# Side-chain swaps in a minibinder against a 2'-5' RNA ligase family protein

The starting design was a 65-residue minibinder facing a 2'-5' RNA ligase family protein from Desulfuromonadia. All structures were computed, and each effect was inferred by comparing predicted interfaces rather than measured.

Target sequence: MSAPPPRFSVFLVPAADDGRWAEGVISELASRYDAPSFEPHVTVYGGPYAEDADLEPLRRVLTDVAAETGPITLHVAGLGVTEEYFRTLFVAFDEELCLRRLHEAVKGAVICDSGYELVPHLSLLYAEMPLAVKEMAARTVALDRREMRFDEVKIVAPDPVTGWSDAKRWQTLFRVRLGGKESKEV

Starting design: MKIFRKDYEAFERFVKENKLEILQSLPYKNEDGEDATAYEARDPDGKIVFALVAENAEDEEIPVR

The predicted pose of the binder on its target:
Amino acid sequence: MSAPPPRFSVFLVPAADDGRWAEGVISELASRYDAPSFEPHVTVYGGPYAEDADLEPLRRVLTDVAAETGPITLHVAGLGVTEEYFRTLFVAFDEELCLRRLHEAVKGAVICDSGYELVPHLSLLYAEMPLAVKEMAARTVALDRREMRFDEVKIVAPDPVTGWSDAKRWQTLFRVRLGGKESKEV
Amino acid sequence: MKIFRKDYEAFERFVKENKLEILQSLPYKNEDGEDATAYEARDPDGKIVFALVAENAEDEEIPVR
Repeated sequence: MSAPPPRFSVFLVPAADDGRWAEGVISELASRYDAPSFEPHVTVYGGPYAEDADLEPLRRVLTDVAAETGPITLHVAGLGVTEEYFRTLFVAFDEELCLRRLHEAVKGAVICDSGYELVPHLSLLYAEMPLAVKEMAARTVALDRREMRFDEVKIVAPDPVTGWSDAKRWQTLFRVRLGGKESKEV
Repeated sequence: MKIFRKDYEAFERFVKENKLEILQSLPYKNEDGEDATAYEARDPDGKIVFALVAENAEDEEIPVR
């Protein structure tokens, strides 16, 4: 890992049947490869949080965007694997204008730009294993959808001690539903 | 789970001695440019093991972190 891990991330969370599909695949792969389970998401922005930074501007921007933006549909480009732990096996998406706009809104609301590069993907497995084994894992995934729908945005922090490696300890700091629909406060 | 490198003879012996059921195989080109096959197998206790098999492979366990 060539850069320090982000101090927070903004997640786009899949809706309804797409969320359940992703959760099922993540759970099955976690069991098969003795790997952690985690909440399915697309990372919109991962950023350092300046020592004196306040998340209130970000919460306000996300609230405003959510009031004006309905659920986001991302079109599936395929499955991908890499040697990187946090890019072990994932669903890749085409970059949609709505996702780019959300990314830019978040980036504009933070004091210290992390330089996060938006590469739209939803991870299905985190595991430290040879690339050939990751490719074997990819062959077990029935990717039968051409798009996935996302209806919630979260601000998530890693654990102060374990960082991002223990997904059970990730903390949701804020959440809002897209489309001005009923929101779940954290 | 455990991941091993083996040559073909060692792999055949490994499968036989441990009564492994081959679940999946994937041909690939390894980092030395040699033809190889990755195997996923299950032992009688239900434990999953992997083997990366090539003619010139040394018999060793790959660390998993």

The binder laid its strands against two helical stretches of the target and an adjoining loop. Its Gln24, Leu26 and Ala38 surrounded target Met136, Tyr28 met Ala132, and the Ser25 backbone hydrogen-bonded to Arg139. Binder Phe50 rested against Tyr33 and Val133, Ile3 and Leu52 against Pro130, and Met1 against Tyr33 and Met129. Salt bridges joined binder Glu40 to target Arg32 and binder Arg65 to target Glu128.

Each variant was built from the working design, the best so far. All swaps were in the binder.

## Tyr28→Phe, Asn30→Asp, Thr37→Val and Asp45→Lys

The binder with these swaps was predicted to match the working design, which was retained. On strand 2, Phe28 met target Ala132 as tyrosine had, suggesting that the hydroxyl was dispensable. The other three positions made no lasting target contact, and binder Ala38 lost touch with Met136.

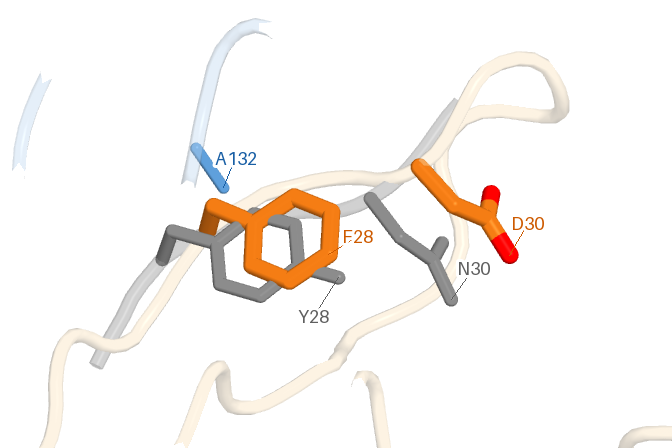
Tyr28→Phe and Asn30→Asp with target Ala132, with old side chains in gray, new ones in orange and target residues in blue. In every panel, a dashed line is a polar contact in that particular model; a bond that most other predictions lack is treated as absent in the text.

## Leu23→Asp, Ser25→Glu, Ala38→Tyr and Arg65→Tyr

Modelled binding moved sharply downward, leaving no reliable placement on the target. Leu23 had only grazed target Arg32, and Ser25 had bonded through its backbone. Tyrosine may have been too large for Ala38's place against Met136, and could not reproduce Arg65's salt bridge, but neither effect was isolated.

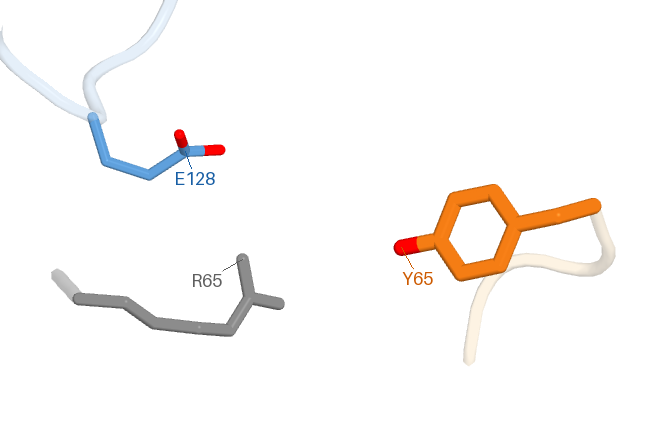
Arg65→Tyr with target Glu128, the variant overlaid on the earlier pose.

## Glu58→Lys

With this swap, the hold on the target was expected to persist essentially unchanged, and it was not adopted. The loop position made no stable target contact with either charge. Elsewhere, binder Gln24 gained a hydrogen bond to the Met136 backbone without evident benefit.

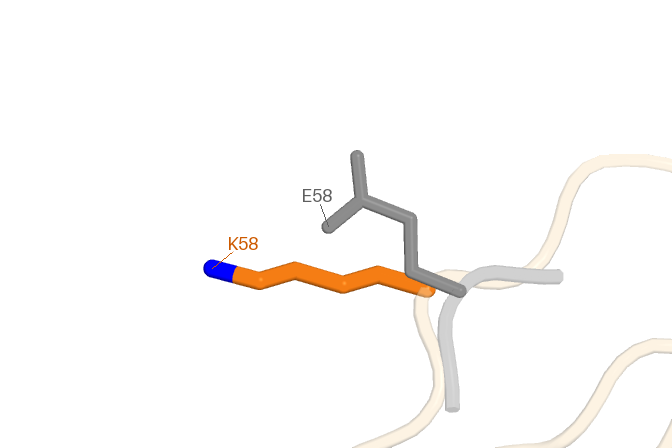
Glu58→Lys, with no target residue near enough to draw.

## Leu52→Phe

This variant had lower predicted affinity than the working design. On strand 4, leucine had touched only target Pro130, whereas phenylalanine also reached Ala132 and Val133, and further contacts appeared elsewhere. These gains did not explain the decline, though the larger, rigid ring may have seated the sheet less comfortably.

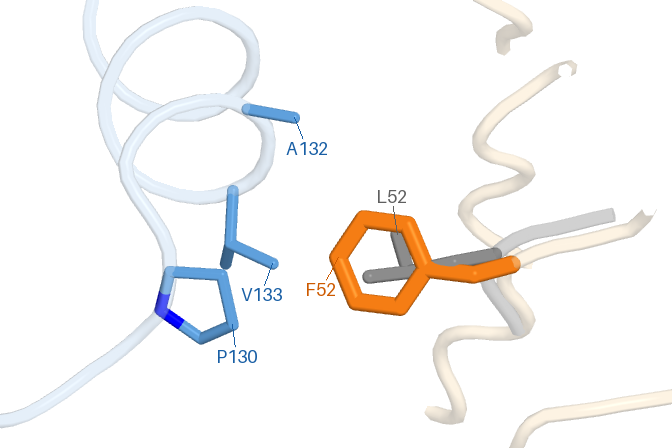
Leu52→Phe with target Pro130, Ala132 and Val133.

## Met1→His

The swap loosened the binder's predicted hold. The terminal methionine had lain against target Tyr33 and Met129, while histidine merely brushed Arg32 and Asp34. The shorter, more polar side chain was probably a poorer partner for that hydrophobic pair.

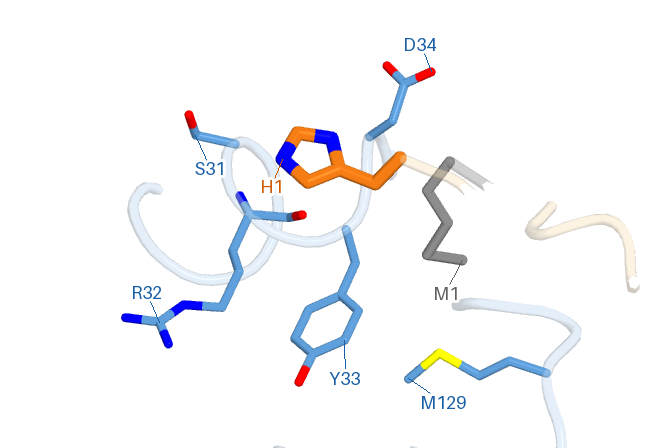
Met1→His with target Arg32, Tyr33, Asp34 and Met129.

## Ile3→Tyr, Gln24→Lys, Phe50→Val and Leu52→Trp

This binder was predicted to underperform the working design by a wide margin, and its position on the target became uncertain. Two large rings replaced the aliphatic contacts with target Pro130, the residue facing Tyr33 and Val133 shrank, and a positive charge arrived beside Met136. Crowding at Pro130 was one plausible cause.

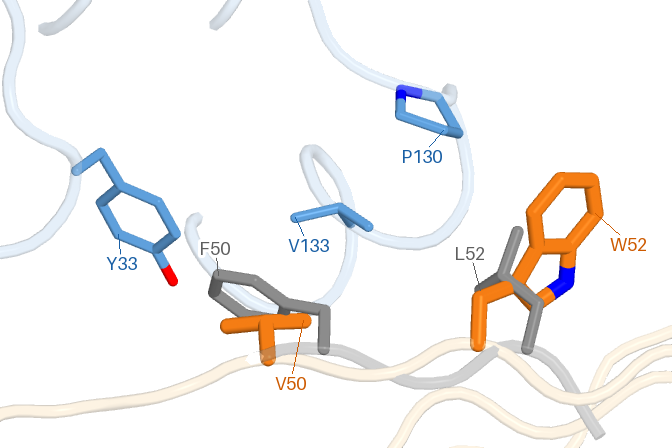
Phe50→Val and Leu52→Trp with target Tyr33, Pro130 and Val133, overlaid on the earlier pose.

## Phe50→Val

Computed binding moved steeply upward, and this variant became the working design. On strand 4, phenylalanine had contacted target Tyr33 and Val133; valine contacted Val133 and Met136. Binder Glu40 gained a hydrogen bond to Tyr33, Gln24 gained one to the Met136 backbone, and Leu26 reached Ala132, although Ile3 eased away from Pro130.

Valine suits a strand, and removing the ring probably let neighbouring residues settle against the target. The preceding variant had also carried this swap, so its companions had evidently masked the benefit.

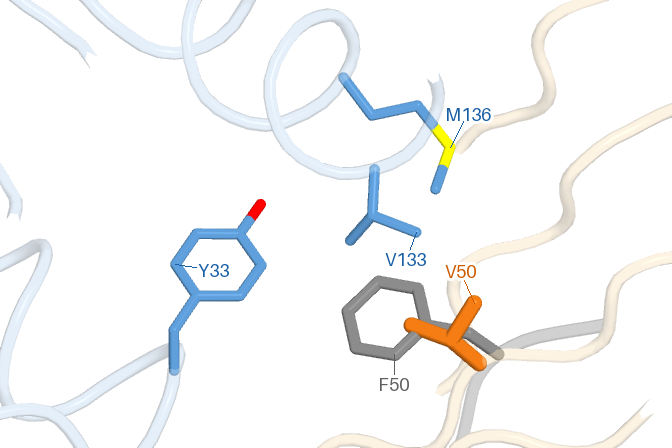
Phe50→Val with target Tyr33, Val133 and Met136.

## Ile3→Tyr, Val50→Leu, Leu52→Phe and Ala54→Asn

These swaps were expected to weaken the interaction. Leu50 kept target Val133 but lost Met136, and binder Met1 lost its backbone hydrogen bond to Asp34. Tyr3 engaged Pro130, which isoleucine had only skimmed, Phe52 added Val133 to its Pro130 contact, and position 54 stayed clear of the target. The decline was consistent with excess bulk on strand 4.

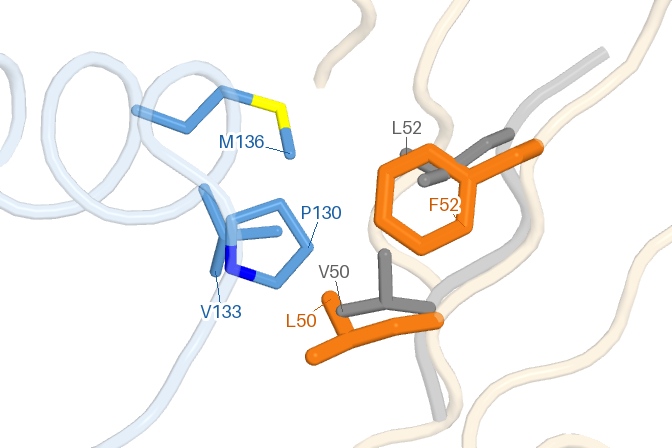
Val50→Leu and Leu52→Phe with target Pro130, Val133 and Met136.

## Arg42→Tyr and Arg65→Gln

Predicted affinity was far lower for this variant, which lacked a dependable bound arrangement. Arg42, on strand 3, had sat near the similarly charged target Arg32, and Arg65 by then scarcely reached Glu128. Those contacts did not account for so large a loss.

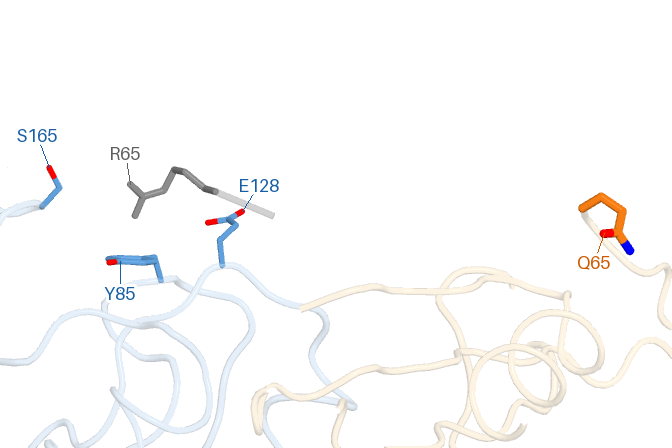
Arg65→Gln with target Tyr85, Glu128 and Ser165, overlaid on the earlier pose.

## Lys2→Arg and Ile3→Met

This pair tightened the modelled hold, and both swaps entered the working design. On strand 1, Ile3 had lightly brushed target Met129, Pro130 and Val133, whereas Met3 sat against Pro130. Its longer, flexible chain plausibly closed the gap. Position 2 made no persistent target contact, although its contribution could not be excluded.

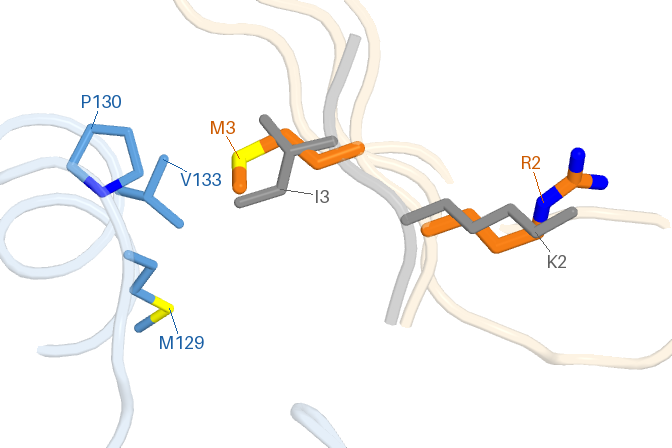
Ile3→Met and Lys2→Arg with target Met129, Pro130 and Val133.

## Met1→Asn, Met3→Val, Gln24→Tyr and Arg65→Lys

The resulting binder was predicted to fall far short of the working design and could not be placed with confidence. Shorter side chains replaced the methionines facing target Tyr33 and Pro130, while a ring replaced the amide bonded to the Met136 backbone. Any of these might have mattered; lysine at least preserved the charge near Glu128.

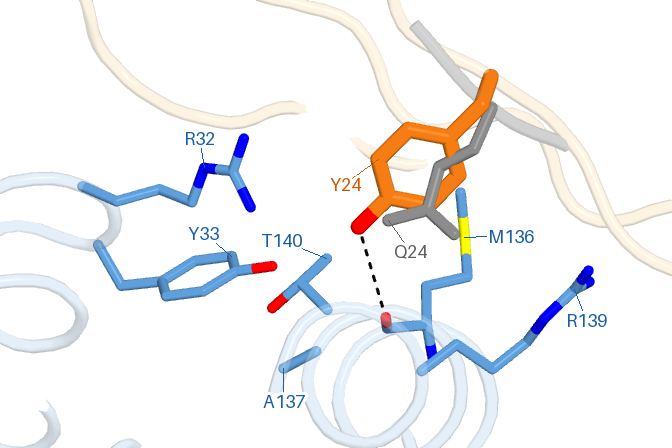
Gln24→Tyr with target Arg32, Tyr33, Met136, Arg139 and Thr140.

## Ser25→Gly, Ala38→Ser, Ile48→Val and Arg65→Lys

Modelled binding dropped steeply, and no trustworthy complex emerged. Glycine may have loosened the strand whose backbone bonded to target Arg139, while serine put a hydroxyl beside hydrophobic Met136. The side chains facing Arg32 and Glu128, at positions 48 and 65, were also shortened, so the cause remained unresolved.

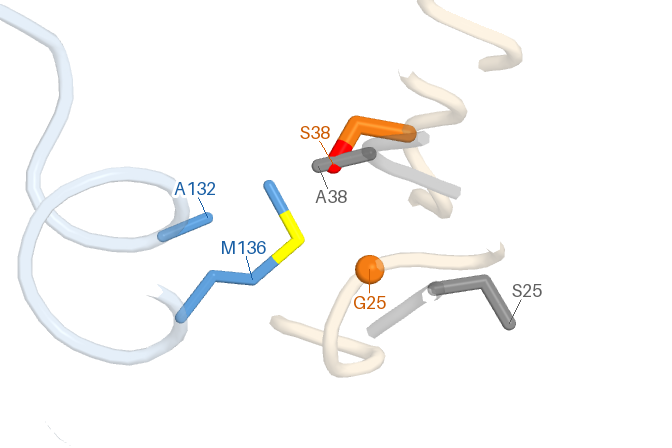
Ala38→Ser and Ser25→Gly with target Ala132 and Met136, overlaid on the earlier pose.

## Met1→Lys, Gln24→Glu, Glu40→Val and Arg65→Met

With these swaps, the interaction was expected to weaken greatly, and the binding geometry was left in doubt. Valine could supply neither Glu40's salt bridge to target Arg32 nor its hydrogen bond to Tyr33. Glutamate lacked Gln24's ability to donate a hydrogen bond to the Met136 backbone. Position 1 also gained a charge beside Tyr33, and position 65 lost one near Glu128, preventing any single attribution.

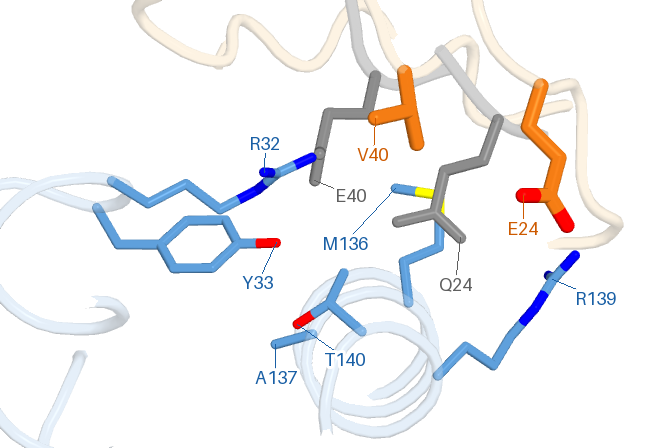
Gln24→Glu and Glu40→Val with target Arg32, Tyr33, Met136 and Arg139, overlaid on the earlier pose.

## Met3→Tyr and Leu26→Ile

This variant's computed affinity was much lower. Tyr3 only skimmed target Met129 and Pro130, giving up methionine's closer fit to Pro130. On strand 2, Ile26 kept leucine's contacts with Ala132, Glu135 and Met136 and added Arg139, but binder Glu40 no longer lay against Tyr33. Either the ring or isoleucine's different branching could have disturbed the fit.

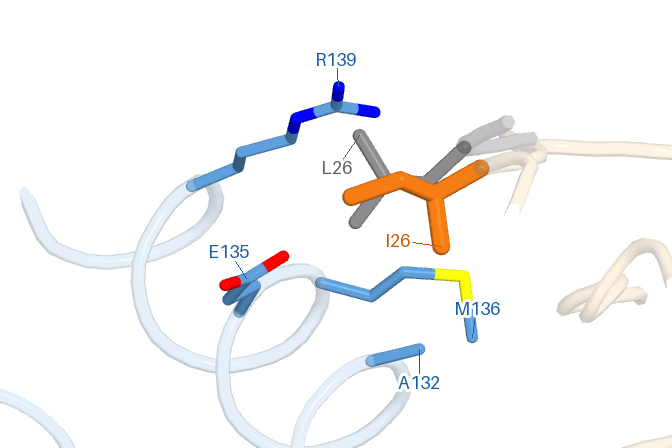
Leu26→Ile with target Ala132, Glu135, Met136 and Arg139.

## Met1→Tyr, Asp7→Asn, Tyr8→Pro and Ile62→Leu

These swaps tightened the predicted hold, and all were kept. Like methionine, Tyr1 lay against target Tyr33 and hydrogen-bonded through its backbone to Asp34, possibly offering a broader surface to the target's ring. Positions 7, 8 and 62, in a loop, helix 1 and strand 5, had no lasting target contacts, but could have acted through the fold. Binder Arg42 lay near target Arg32, a potential repulsion. The contacts did not clearly explain the gain.

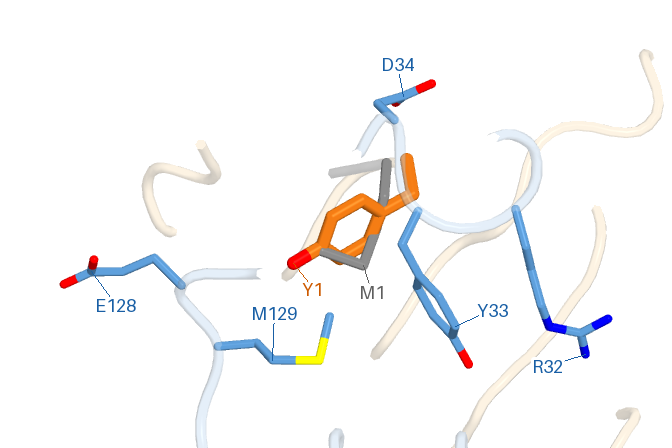
Met1→Tyr with target Arg32, Tyr33, Asp34, Glu128 and Met129.

## The resulting design

The best design carried Met1→Tyr, Lys2→Arg, Ile3→Met, Asp7→Asn, Tyr8→Pro, Phe50→Val and Ile62→Leu. It was predicted to bind far better than the starting design, through a confidently modelled interface.

Final design: YRMFRKNPEAFERFVKENKLEILQSLPYKNEDGEDATAYEARDPDGKIVVALVAENAEDEELPVR

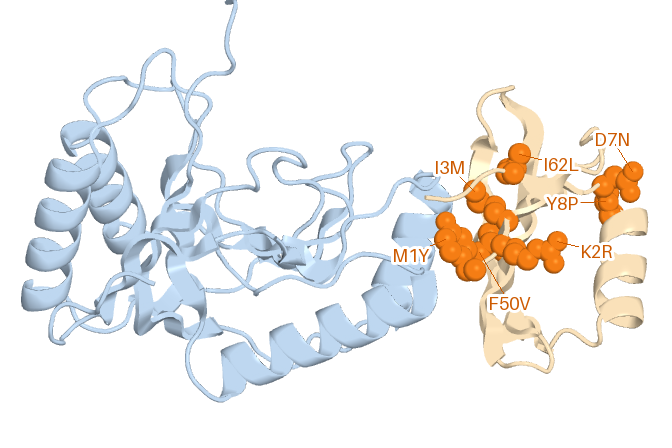
The final complex, with the target in pale blue, the binder in pale orange and side chains differing from the start as orange spheres.

## What the predictions favored

The predictions favored modestly sized hydrophobic side chains against target Pro130, Ala132, Val133 and Met136. The clearest preference was valine over phenylalanine at binder position 50. The best design also placed Met3 against Pro130, Leu26 and Ala38 against Met136, a ring at position 28 against Ala132, and Ile48 against Arg32. Position 1 suited a large, uncharged residue, methionine or tyrosine, facing Tyr33.

Polar contacts surrounded this patch: binder Glu40 with Arg32 and Tyr33, Gln24 with the Met136 backbone, the Ser25 backbone with Arg139, and Arg65 in a salt bridge with Glu128. Every variant altering these binder residues was predicted to fare far worse, but always with other swaps present, so their individual importance remained uncertain.

The predictions argued against histidine at position 1 and phenylalanine at 50 or 52 and, less cleanly, against tyrosine at 3 or isoleucine at 26. On this surface, they appeared to reward a close fit more than added bulk or additional contacts.